# Antibody variants against a Streptomycetaceae anti-sigma factor antagonist

The target, an anti-sigma factor antagonist from Streptomycetaceae: MRRKTVTGLRVTHRPGPDGSRVVEVTGEADLDTAPELARALREALGGRPAPRTLVVDCSRLGFCSSSGLNELIKARRAAIEAGIAFRLGAPSGQVVRLLEVTGTDGVFEVVEPRR

The starting antibody Fv, numbered sequentially along each chain: VH: EVQLVESGGGLVQPGGSLRLSCAASGFNLSKAVMNWVRQAPGKGLEWVGEISLGFVPPTTHYAESVKGRFTISRDDSKNSLYLQMNSLKTEDTAVYYCARIKLEKNPSGRSAPTFDPWGQGTTVTVSS VL: DIVMTQTPLSLSVTPGQPASISCKSSQSLLDSYGDTFLNWVLQKPGQSPQRLIYEVSNRASGVPDRFSGSGSGTDFTLKISRVEAEDVGVYYCMQMGSTTTFGQGTKLEIK

A model of the two together, with the target as the first chain:
């Protein structure tokens, strides 16, 4: 019997500072979890009130596959069309490398919280 | 190529109702954050309200001066935005504009919001 | 709500001379990400508003380089280095942070 690896994605969103909305992503974004990521990103874009900026907090995103990246790209396109800035927060070394390897490192605005 | 055209303005008595329309071309209105802005005669610009992406739930926000009386909606099949105005007051007399939020990149590569385009406006007069 | 206050409210300028408009906000427009969403729009006579300057100092496409914006925090300025006849209209500062609010407007006329 194959041991079940409990890998999942928890996505929540909350109001952020200065009219932003923060999507907190914890775990792994892959083929199996991409539908949940897509749903949560879509929900965050339609939040009340409308955000000026959507920030995807990647600080707890341990792994992102091409399936996860595709959902981020689709959400970014939807945000820009809506007039909502789309930014990645605190992407890990794995996520940064994925962006570089796929040639998408210039696509996303990356932010760090001000201190 | 991107254009907004308002219509439906006119003369109405206090307490009356009126529905304004804003027809969009060159972009999909249901996928954009849209705003209504008004300008009373001889006065400055005043934000009226906004509607975000129109999926679920409804995401609208209004200025306090119109809250409870005005309702923003859209019709995806007509690519059109609406402002339903009820219980109209003389102080609601204004030219009404619709406007889209558009992102521009600054020199650092970060995005900043603007209103672009603006419609041409439609005039609402509330008087007895 | 953030109150935007413009001075002067009216300005009469000889063609070729400079003009300067001040905009002050009731609280800092510097947000938590280091952005300042302060814009300027121009409404020419009989027309709808059009964007002029975005994020303090960036000219929108098609805006002549005689227009410049500056400032930070709560204090912002729009300058026209040499006013031309086509510059007549009402200039508004506006902030687009978590809400949207406009200044009262500054009417520019040619003397």
């Amino acid at each position: 019997m194959r041991r079940k690896t409990v890998t999942g994605l928890r996505v929540t969103h909350r109001p952020g500072p200065d009219g932003s909305r923060v999507v907190e992503v914890t775990g792994e974004a892959d083929l199996d979890t991409a539908p949940e990521l897509a749903r949560a990103l879509r929900e965050a874009l339609g939040g009340r009130p409308a955000p000026r900026t959507l920030v995807v907090d990647c600080s707890r995103l341990g792994f992102c596959s091409s399936s996860g990246l595709n959902e981020l790209i689709k959400a970014r396109r939807a945000a820009i069309e809506a007039g909502i800035a789309f930014r990645l927060g605190a992407p890990s070394g794995q996520v940064v490398r994925l962006l570089e390897v796929t040639g998408t490192d210039g696509v996303f605005e990356v932010v760090e919280p001000r201190r | 190529e991107v254009q907004l055209v308002e219509s439906g303005g006119g003369l109405v008595q206090p307490g009356g109702s009126l529905r304004l329309s804003c027809a969009a071309s060159g972009f999909n209105l249901s996928k954009a954050v849209m705003n209504w802005v008004r300008q009373a005669p001889g006065k400055g610009l005043e934000w009226v309200g906004e509607i975000s992406l129109g999926f679920v739930p409804p995401t609208t926000h209004y200025a306090e001066s119109v809250k409870g009386r005005f309702t923003i909606s859209r019709d995806d099949s007509k690519n059109s935005l609406y402002l339903q105005m009820n219980s109209l007051k003389t102080e609601d007399t204004a030219v009404y504009y619709c406007a889209r939020i558009k992102l521009e990149k600054n020199p650092s590569g970060r995005s900043a919001p603007t209103f672009d385009p603006w419609g041409q406006g439609t005039t609402v007069t509330v008087s007895s | 709500d953030i109150v935007m206050t413009q001075t002067p409210l009216s300005l009469s300028v000889t063609p070729g001379q400079p003009a300067s408009i001040s905009c002050k906000s009731s609280q800092s427009l510097l947000d938590s990400y280091g952005d300042t969403f302060l814009n300027w729009v121009l409404q020419k006579p009989g027309q709808s508003p059009q964007r002029l300057i975005y994020e303090v100092s960036n000219r929108a496409s098609g805006v002549p380089d005689r227009f410049s914006g500056s400032g930070s925090g709560t204090d912002f300025t729009l300058k026209i280095s040499r006013v031309e006849a086509e510059d007549v209209g009402v200039y508004y500062c506006m902030q687009m942070g978590s809400t949207t609010t406009f200044g009262q407007g500054t009417k520019l006329e040619i003397k």

All structures and outcomes described here are computed predictions, and none has been measured.

## 1. Heavy S111G

Heavy S111G, in CDR-H3, is predicted to bind worse than the starting design. Glycine removes a hydroxyl and loosens the backbone, but neither antibody is placed reliably on the target, so contacts cannot explain the loss.

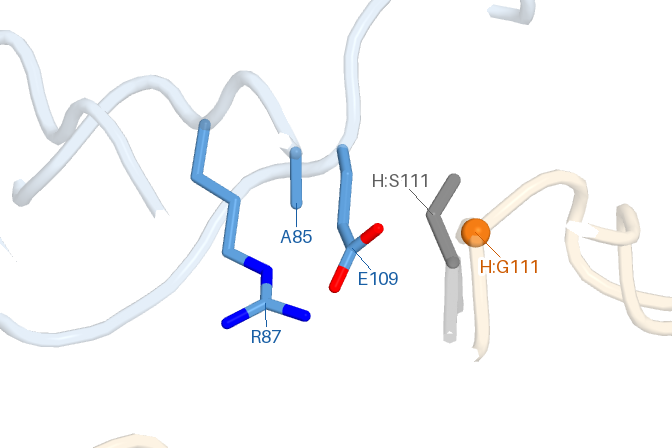
Heavy S111G is shown near target Ala85, Arg87 and Glu109, with the old side chain gray, the new one orange and target residues blue. Here and below, any dashes link polar atoms that lie close in one sampled model; the description keeps to bonds found in a majority of the models.

## 2. Light S98D

With light S98D in CDR-L3, computed binding goes down, and the start remains the running best. The mutation adds a negative charge, though the pose is too uncertain to say what that charge meets.

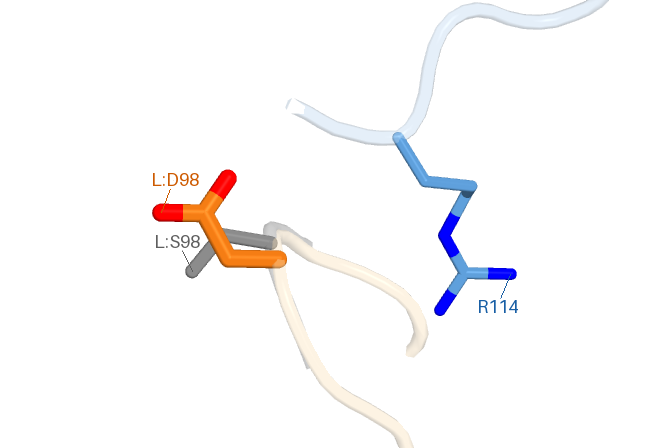
Light S98D is shown with target Arg114, the old binder superimposed on the new pose.

## 3. Light F37Y + light T100I

Light F37Y + light T100I brings a large predicted gain and becomes the running best. A defined pose now emerges. In CDR-L1, light Tyr37 hydrogen-bonds to target Arg87, while light Ile100 in CDR-L3 only grazes target Arg52. Tyrosine keeps the aromatic ring and adds a hydroxyl that can accept a hydrogen bond from arginine. This is a plausible contribution, but the effects of the two mutations cannot be separated.

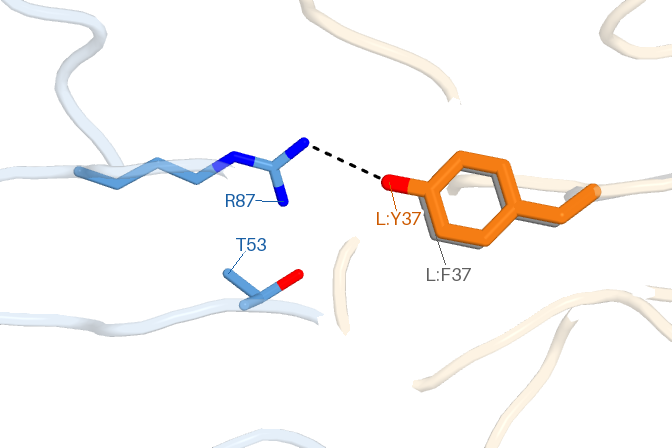
Light F37Y is shown with target Thr53 and Arg87.

## 4. Heavy L53P

Predicted affinity rises sharply with heavy L53P in CDR-H2, and the mutation is carried forward. Leucine and proline both rest against target Ala82, so the differences lie nearby. Heavy Val33 now meets target Ala50, heavy Glu50 hydrogen-bonds to that alanine's backbone, and heavy Ser52 settles against target Gly46. Light Ser32 and Tyr33 give up contact with target Pro17.

Proline is compact and restricts the backbone. It may shape the loop so that its neighbours fit the target more closely.

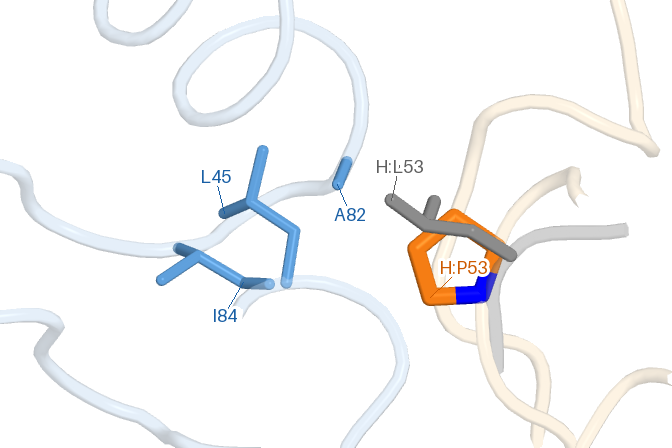
Heavy L53P is shown beside target Leu45, Ala82 and Ile84.

## 5. Heavy P53L + heavy R110Y

The candidate with heavy P53L + heavy R110Y is predicted to bind far worse, and neither mutation is kept. Locally, both look attractive. Heavy Leu53 touches target Leu45 as well as Ala82. In CDR-H3, heavy Tyr110 replaces an arginine close to the like-charged target Arg87, lies against target Glu109 and Val110, and bonds to the latter's backbone. Heavy Lys105 also gains a salt bridge to target Glu109.

However, the contacts with target Gly46 and Ala50 that came with proline disappear, and the light chain returns to target Pro17. Given candidate 4, losing proline probably explains much of the fall, while the tyrosine's own effect is unknown.

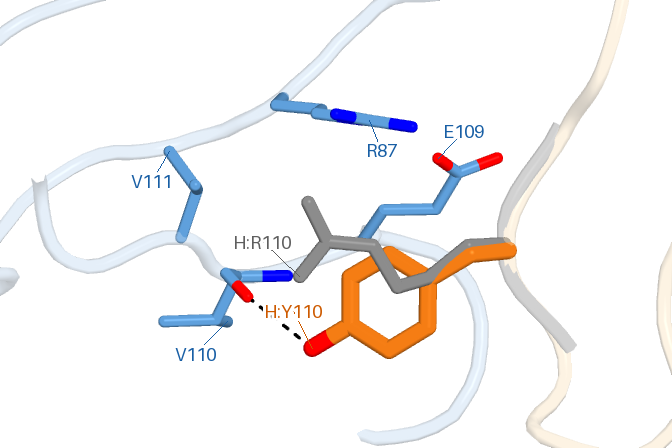
Heavy R110Y is shown with target Arg87, Glu109, Val110 and Val111.

## 6. Heavy K105M

Heavy K105M, in CDR-H3, gives a predicted loss against the running best. The lysine sits near target Arg76, so a neutral replacement might be expected to ease repulsion. Yet methionine only brushes target Glu109, and light Tyr33 loses its contact with target Glu112. Any electrostatic relief seems too small to compensate.

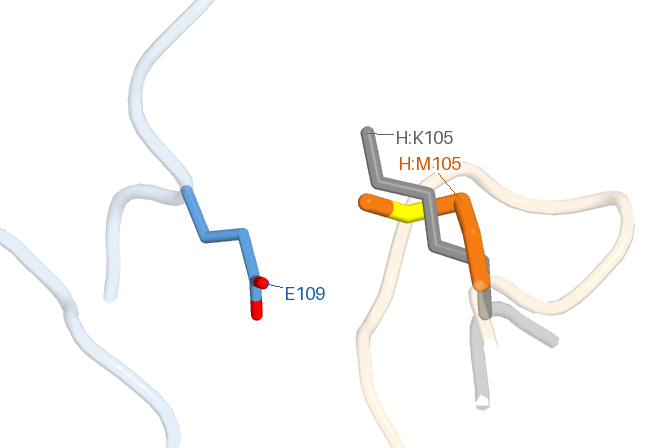
Heavy K105M is shown near target Glu109.

## 7. Heavy K105Y

Computed binding drops steeply with heavy K105Y, so lysine stays. The ring makes only marginal contact with target Ile80 and Glu109. Elsewhere, heavy Glu50 loses its bond to the target Ala50 backbone, heavy Phe55 leaves target Arg42, and light Tyr33 leaves target Glu112. Light Ser32 and Tyr33 move onto target Pro17, with the tyrosine also bonding to target Ser20. Both replacements of this lysine appear to disturb distant contacts while offering little locally.

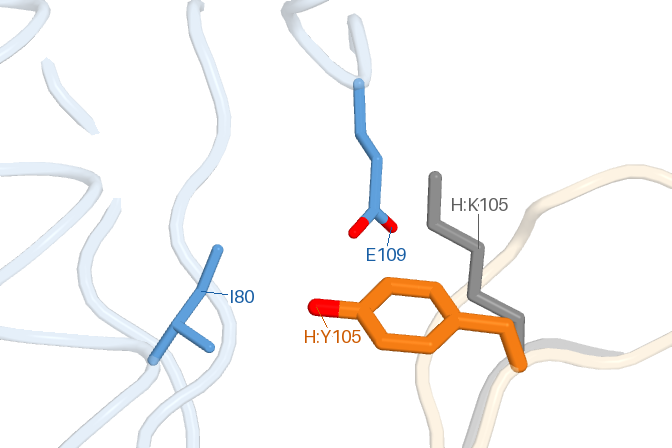
Heavy K105Y is shown with target Ile80 and Glu109.

## 8. Heavy K31T

Heavy K31T in CDR-H1 is inferior by the score and is set aside. The main-chain hydrogen bond with target Ala82 survives, but packing against target Glu81 is lost, as is a bond from light Ser32 to target Asp18. A long, positive side chain probably suits the acidic Glu81 of the target better than a short, branched one.

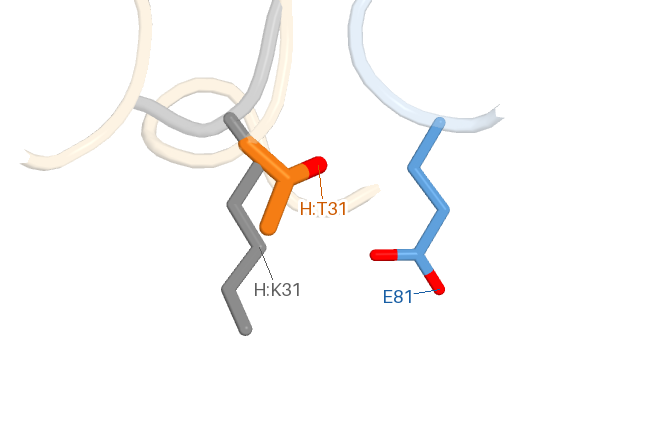
Heavy K31T is shown beside target Glu81.

## 9. Heavy L103H

A large predicted loss follows heavy L103H in CDR-H3, leaving the running best unchanged. Leucine nestles among target Ile80, Gly83, Ile84 and Ala85, whereas the histidine variant has no dependable pose at all. A flat, polar ring is likely a poor match for this nonpolar patch, which may anchor the whole interface.

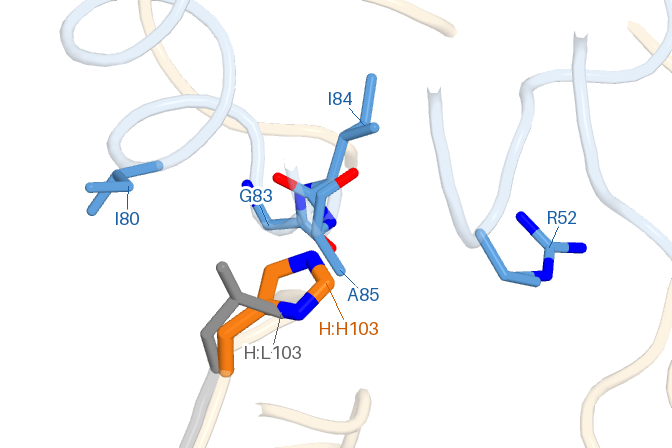
Heavy L103H is superimposed on the earlier pose, with target Arg52, Ile80, Gly83, Ile84 and Ala85.

## 10. Heavy R110G

With heavy R110G, predicted affinity falls far below that of the running best. The like-charge pairing with target Arg87 is gone, but glycine scarcely reaches target Glu109, and neighbouring heavy Ser111 loses its hydrogen bonds to both residues. New light-chain contacts with target Pro17 and Ser20 do not make up the difference. Glycine may leave CDR-H3 too flexible to hold the serine in place.

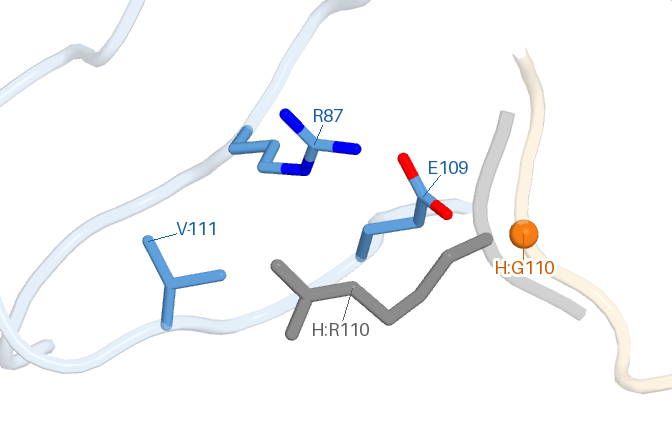
Heavy R110G is shown with target Arg87, Glu109 and Val111.

## 11. Heavy R110Q

Heavy R110Q leaves computed binding about the same and is not adopted. Glutamine hydrogen-bonds to target Arg87 and lies against both it and target Glu109. Taken with the glycine result, this suggests that the position benefits from a substantial side chain but does not need a positive charge.

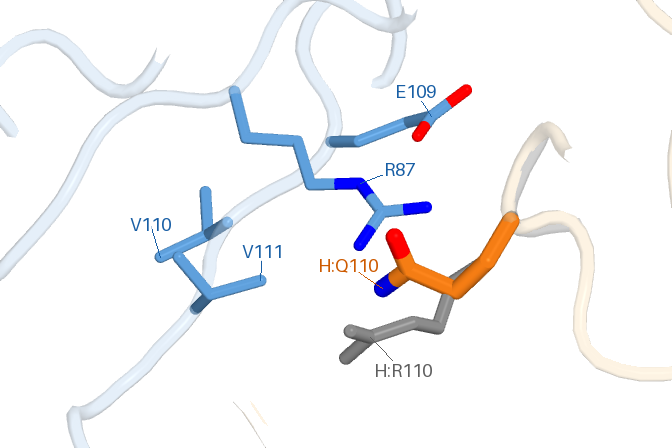
Heavy R110Q is shown with target Arg87, Glu109, Val110 and Val111.

## 12. Heavy I101Q

Heavy I101Q, in CDR-H3, is predicted to bind better and becomes the running best. Isoleucine simply rests on target Gly83. Glutamine keeps that contact and adds hydrogen bonds to target Arg52 and the backbones of target Pro51 and Gly83. Heavy Arg110 also packs against target Arg87, and light Met96 against target Arg52. An amide both donates and accepts hydrogen bonds, so the gain probably comes from linking two target loops through polar groups that isoleucine cannot satisfy.

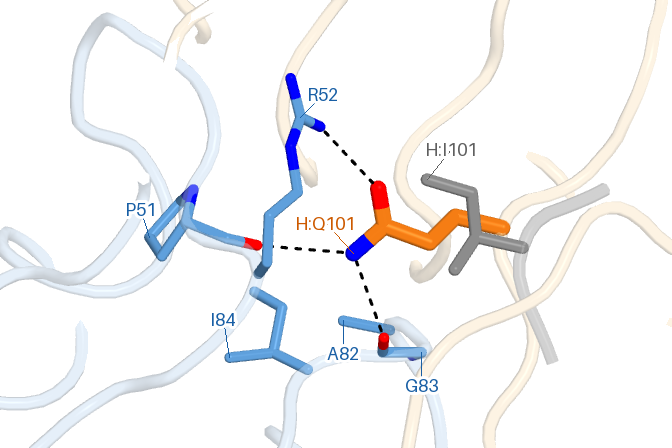
Heavy I101Q is shown among target Pro51, Arg52, Ala82, Gly83 and Ile84.

## 13. Heavy S52G

Predicted affinity holds roughly level with heavy S52G in CDR-H2, and serine is retained. The contact with target Gly46 vanishes, along with the bond from heavy Thr59 to the target Gly47 backbone. These interactions apparently add little net benefit.

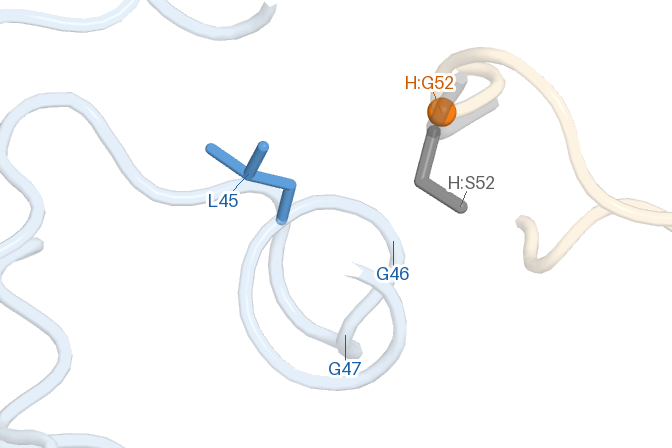
Heavy S52G is shown with target Leu45, Gly46 and Gly47.

## 14. Light D35N

Light D35N in CDR-L1 is about equal by the score, so the running best stands. The salt bridge to target Arg87 becomes a hydrogen bond. A neutral polar partner of similar shape seems to serve this arginine about as well as a charged one.

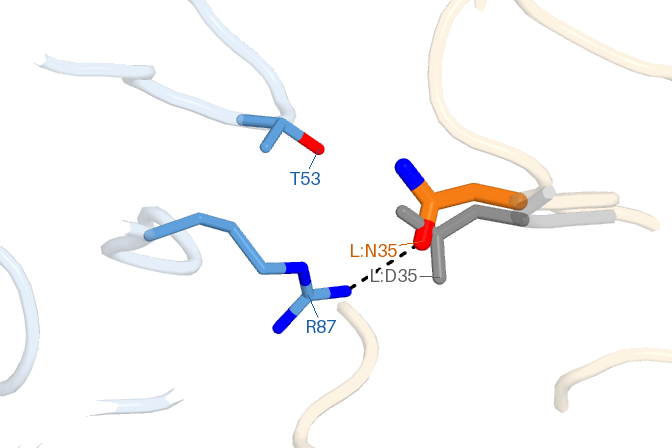
Light D35N is shown with target Thr53 and Arg87.

## 15. Heavy G109Y

Heavy G109Y in CDR-H3 produces no clear predicted gain or loss and is not kept. Despite its size, tyrosine merely skims target Glu109, as glycine does. Heavy Ser111 adds a bond to target Arg87 and heavy Pro113 meets target Arg52, but the extra contacts bring no evident advantage.

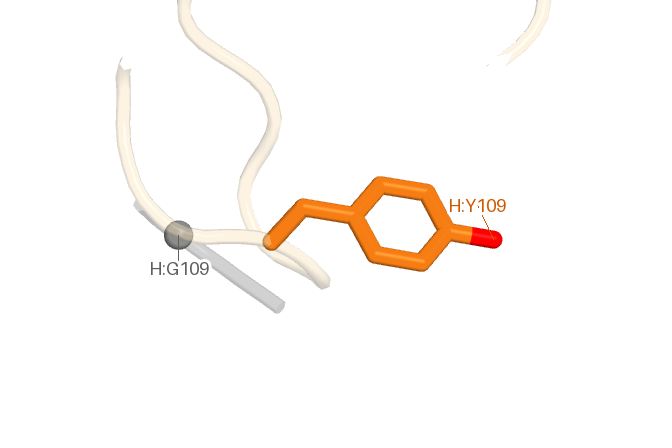
Heavy G109Y is shown with no target residue close enough to draw.

## 16. Heavy V56T

Computed binding is essentially unchanged by heavy V56T in CDR-H2, and valine stays. Neither residue makes lasting contact with the target, which probably explains why exchanging a methyl group for a hydroxyl matters so little.

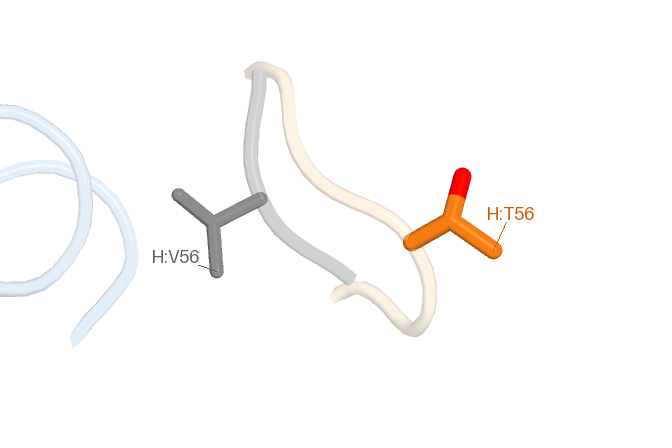
Heavy V56T is shown with the old binder superimposed on the new pose and no target residue near enough to draw.

## 17. Light S98T + light I100L

Light S98T + light I100L, both in CDR-L3, is predicted to bind about as well as the running best and is not carried forward. Light Ser98 hovers at the edge of target Gly16 to Gly19, Pro49 and Arg52, whereas threonine packs against target Asp18 and Pro49. Light Leu100 preserves the isoleucine's contact with target Arg52. These conservative changes appear to be tolerated as a pair.

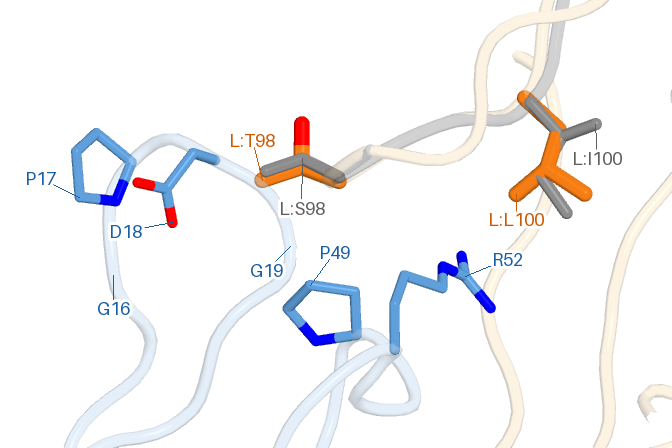
Light S98T + light I100L is shown with target Gly16 to Gly19, Pro49 and Arg52.

## What the target asks of a binder

The best design overall is candidate 12, which carries light F37Y + light T100I + heavy L53P + heavy I101Q. It has a confidently modelled interface and is predicted to bind far better than the start.

Its sequence: VH: EVQLVESGGGLVQPGGSLRLSCAASGFNLSKAVMNWVRQAPGKGLEWVGEISPGFVPPTTHYAESVKGRFTISRDDSKNSLYLQMNSLKTEDTAVYYCARQKLEKNPSGRSAPTFDPWGQGTTVTVSS VL: DIVMTQTPLSLSVTPGQPASISCKSSQSLLDSYGDTYLNWVLQKPGQSPQRLIYEVSNRASGVPDRFSGSGSGTDFTLKISRVEAEDVGVYYCMQMGSTITFGQGTKLEIK

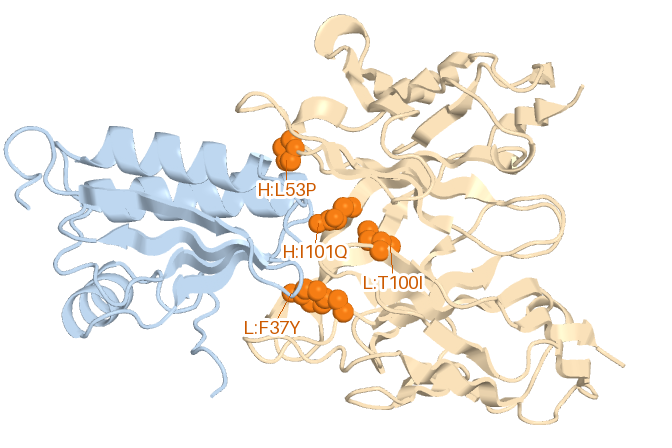
The whole final complex is shown with the target pale blue, the binder pale orange and the side chains that differ from the start as orange spheres.

The predictions favor a nonpolar anchor supported by hydrogen bonds. Heavy Leu103 covers the patch around target Ile80 and Ile84, heavy Pro53 offers a compact, rigid residue beside target Ala82, and the amide of heavy Gln101 bridges two target loops. Two target arginines organize much of the rest. Target Arg52 takes a salt bridge from heavy Glu50 and packing from light Tyr37, Met96 and Ile100. Target Arg87 takes polar partners: light Tyr37, aspartate or asparagine at light 35, and the backbone of heavy Ser111.

They also favor lysine at heavy 31 and 105, and arginine or glutamine at heavy 110, while heavy 52, 56 and 109 tolerate the changes tried. The mutations to avoid most are histidine at heavy 103, leucine at heavy 53, tyrosine at heavy 105 and glycine at heavy 110. Removing an apparent charge conflict or adding a contact is not enough for a predicted gain, especially when the surrounding hydrogen bonds are lost in exchange.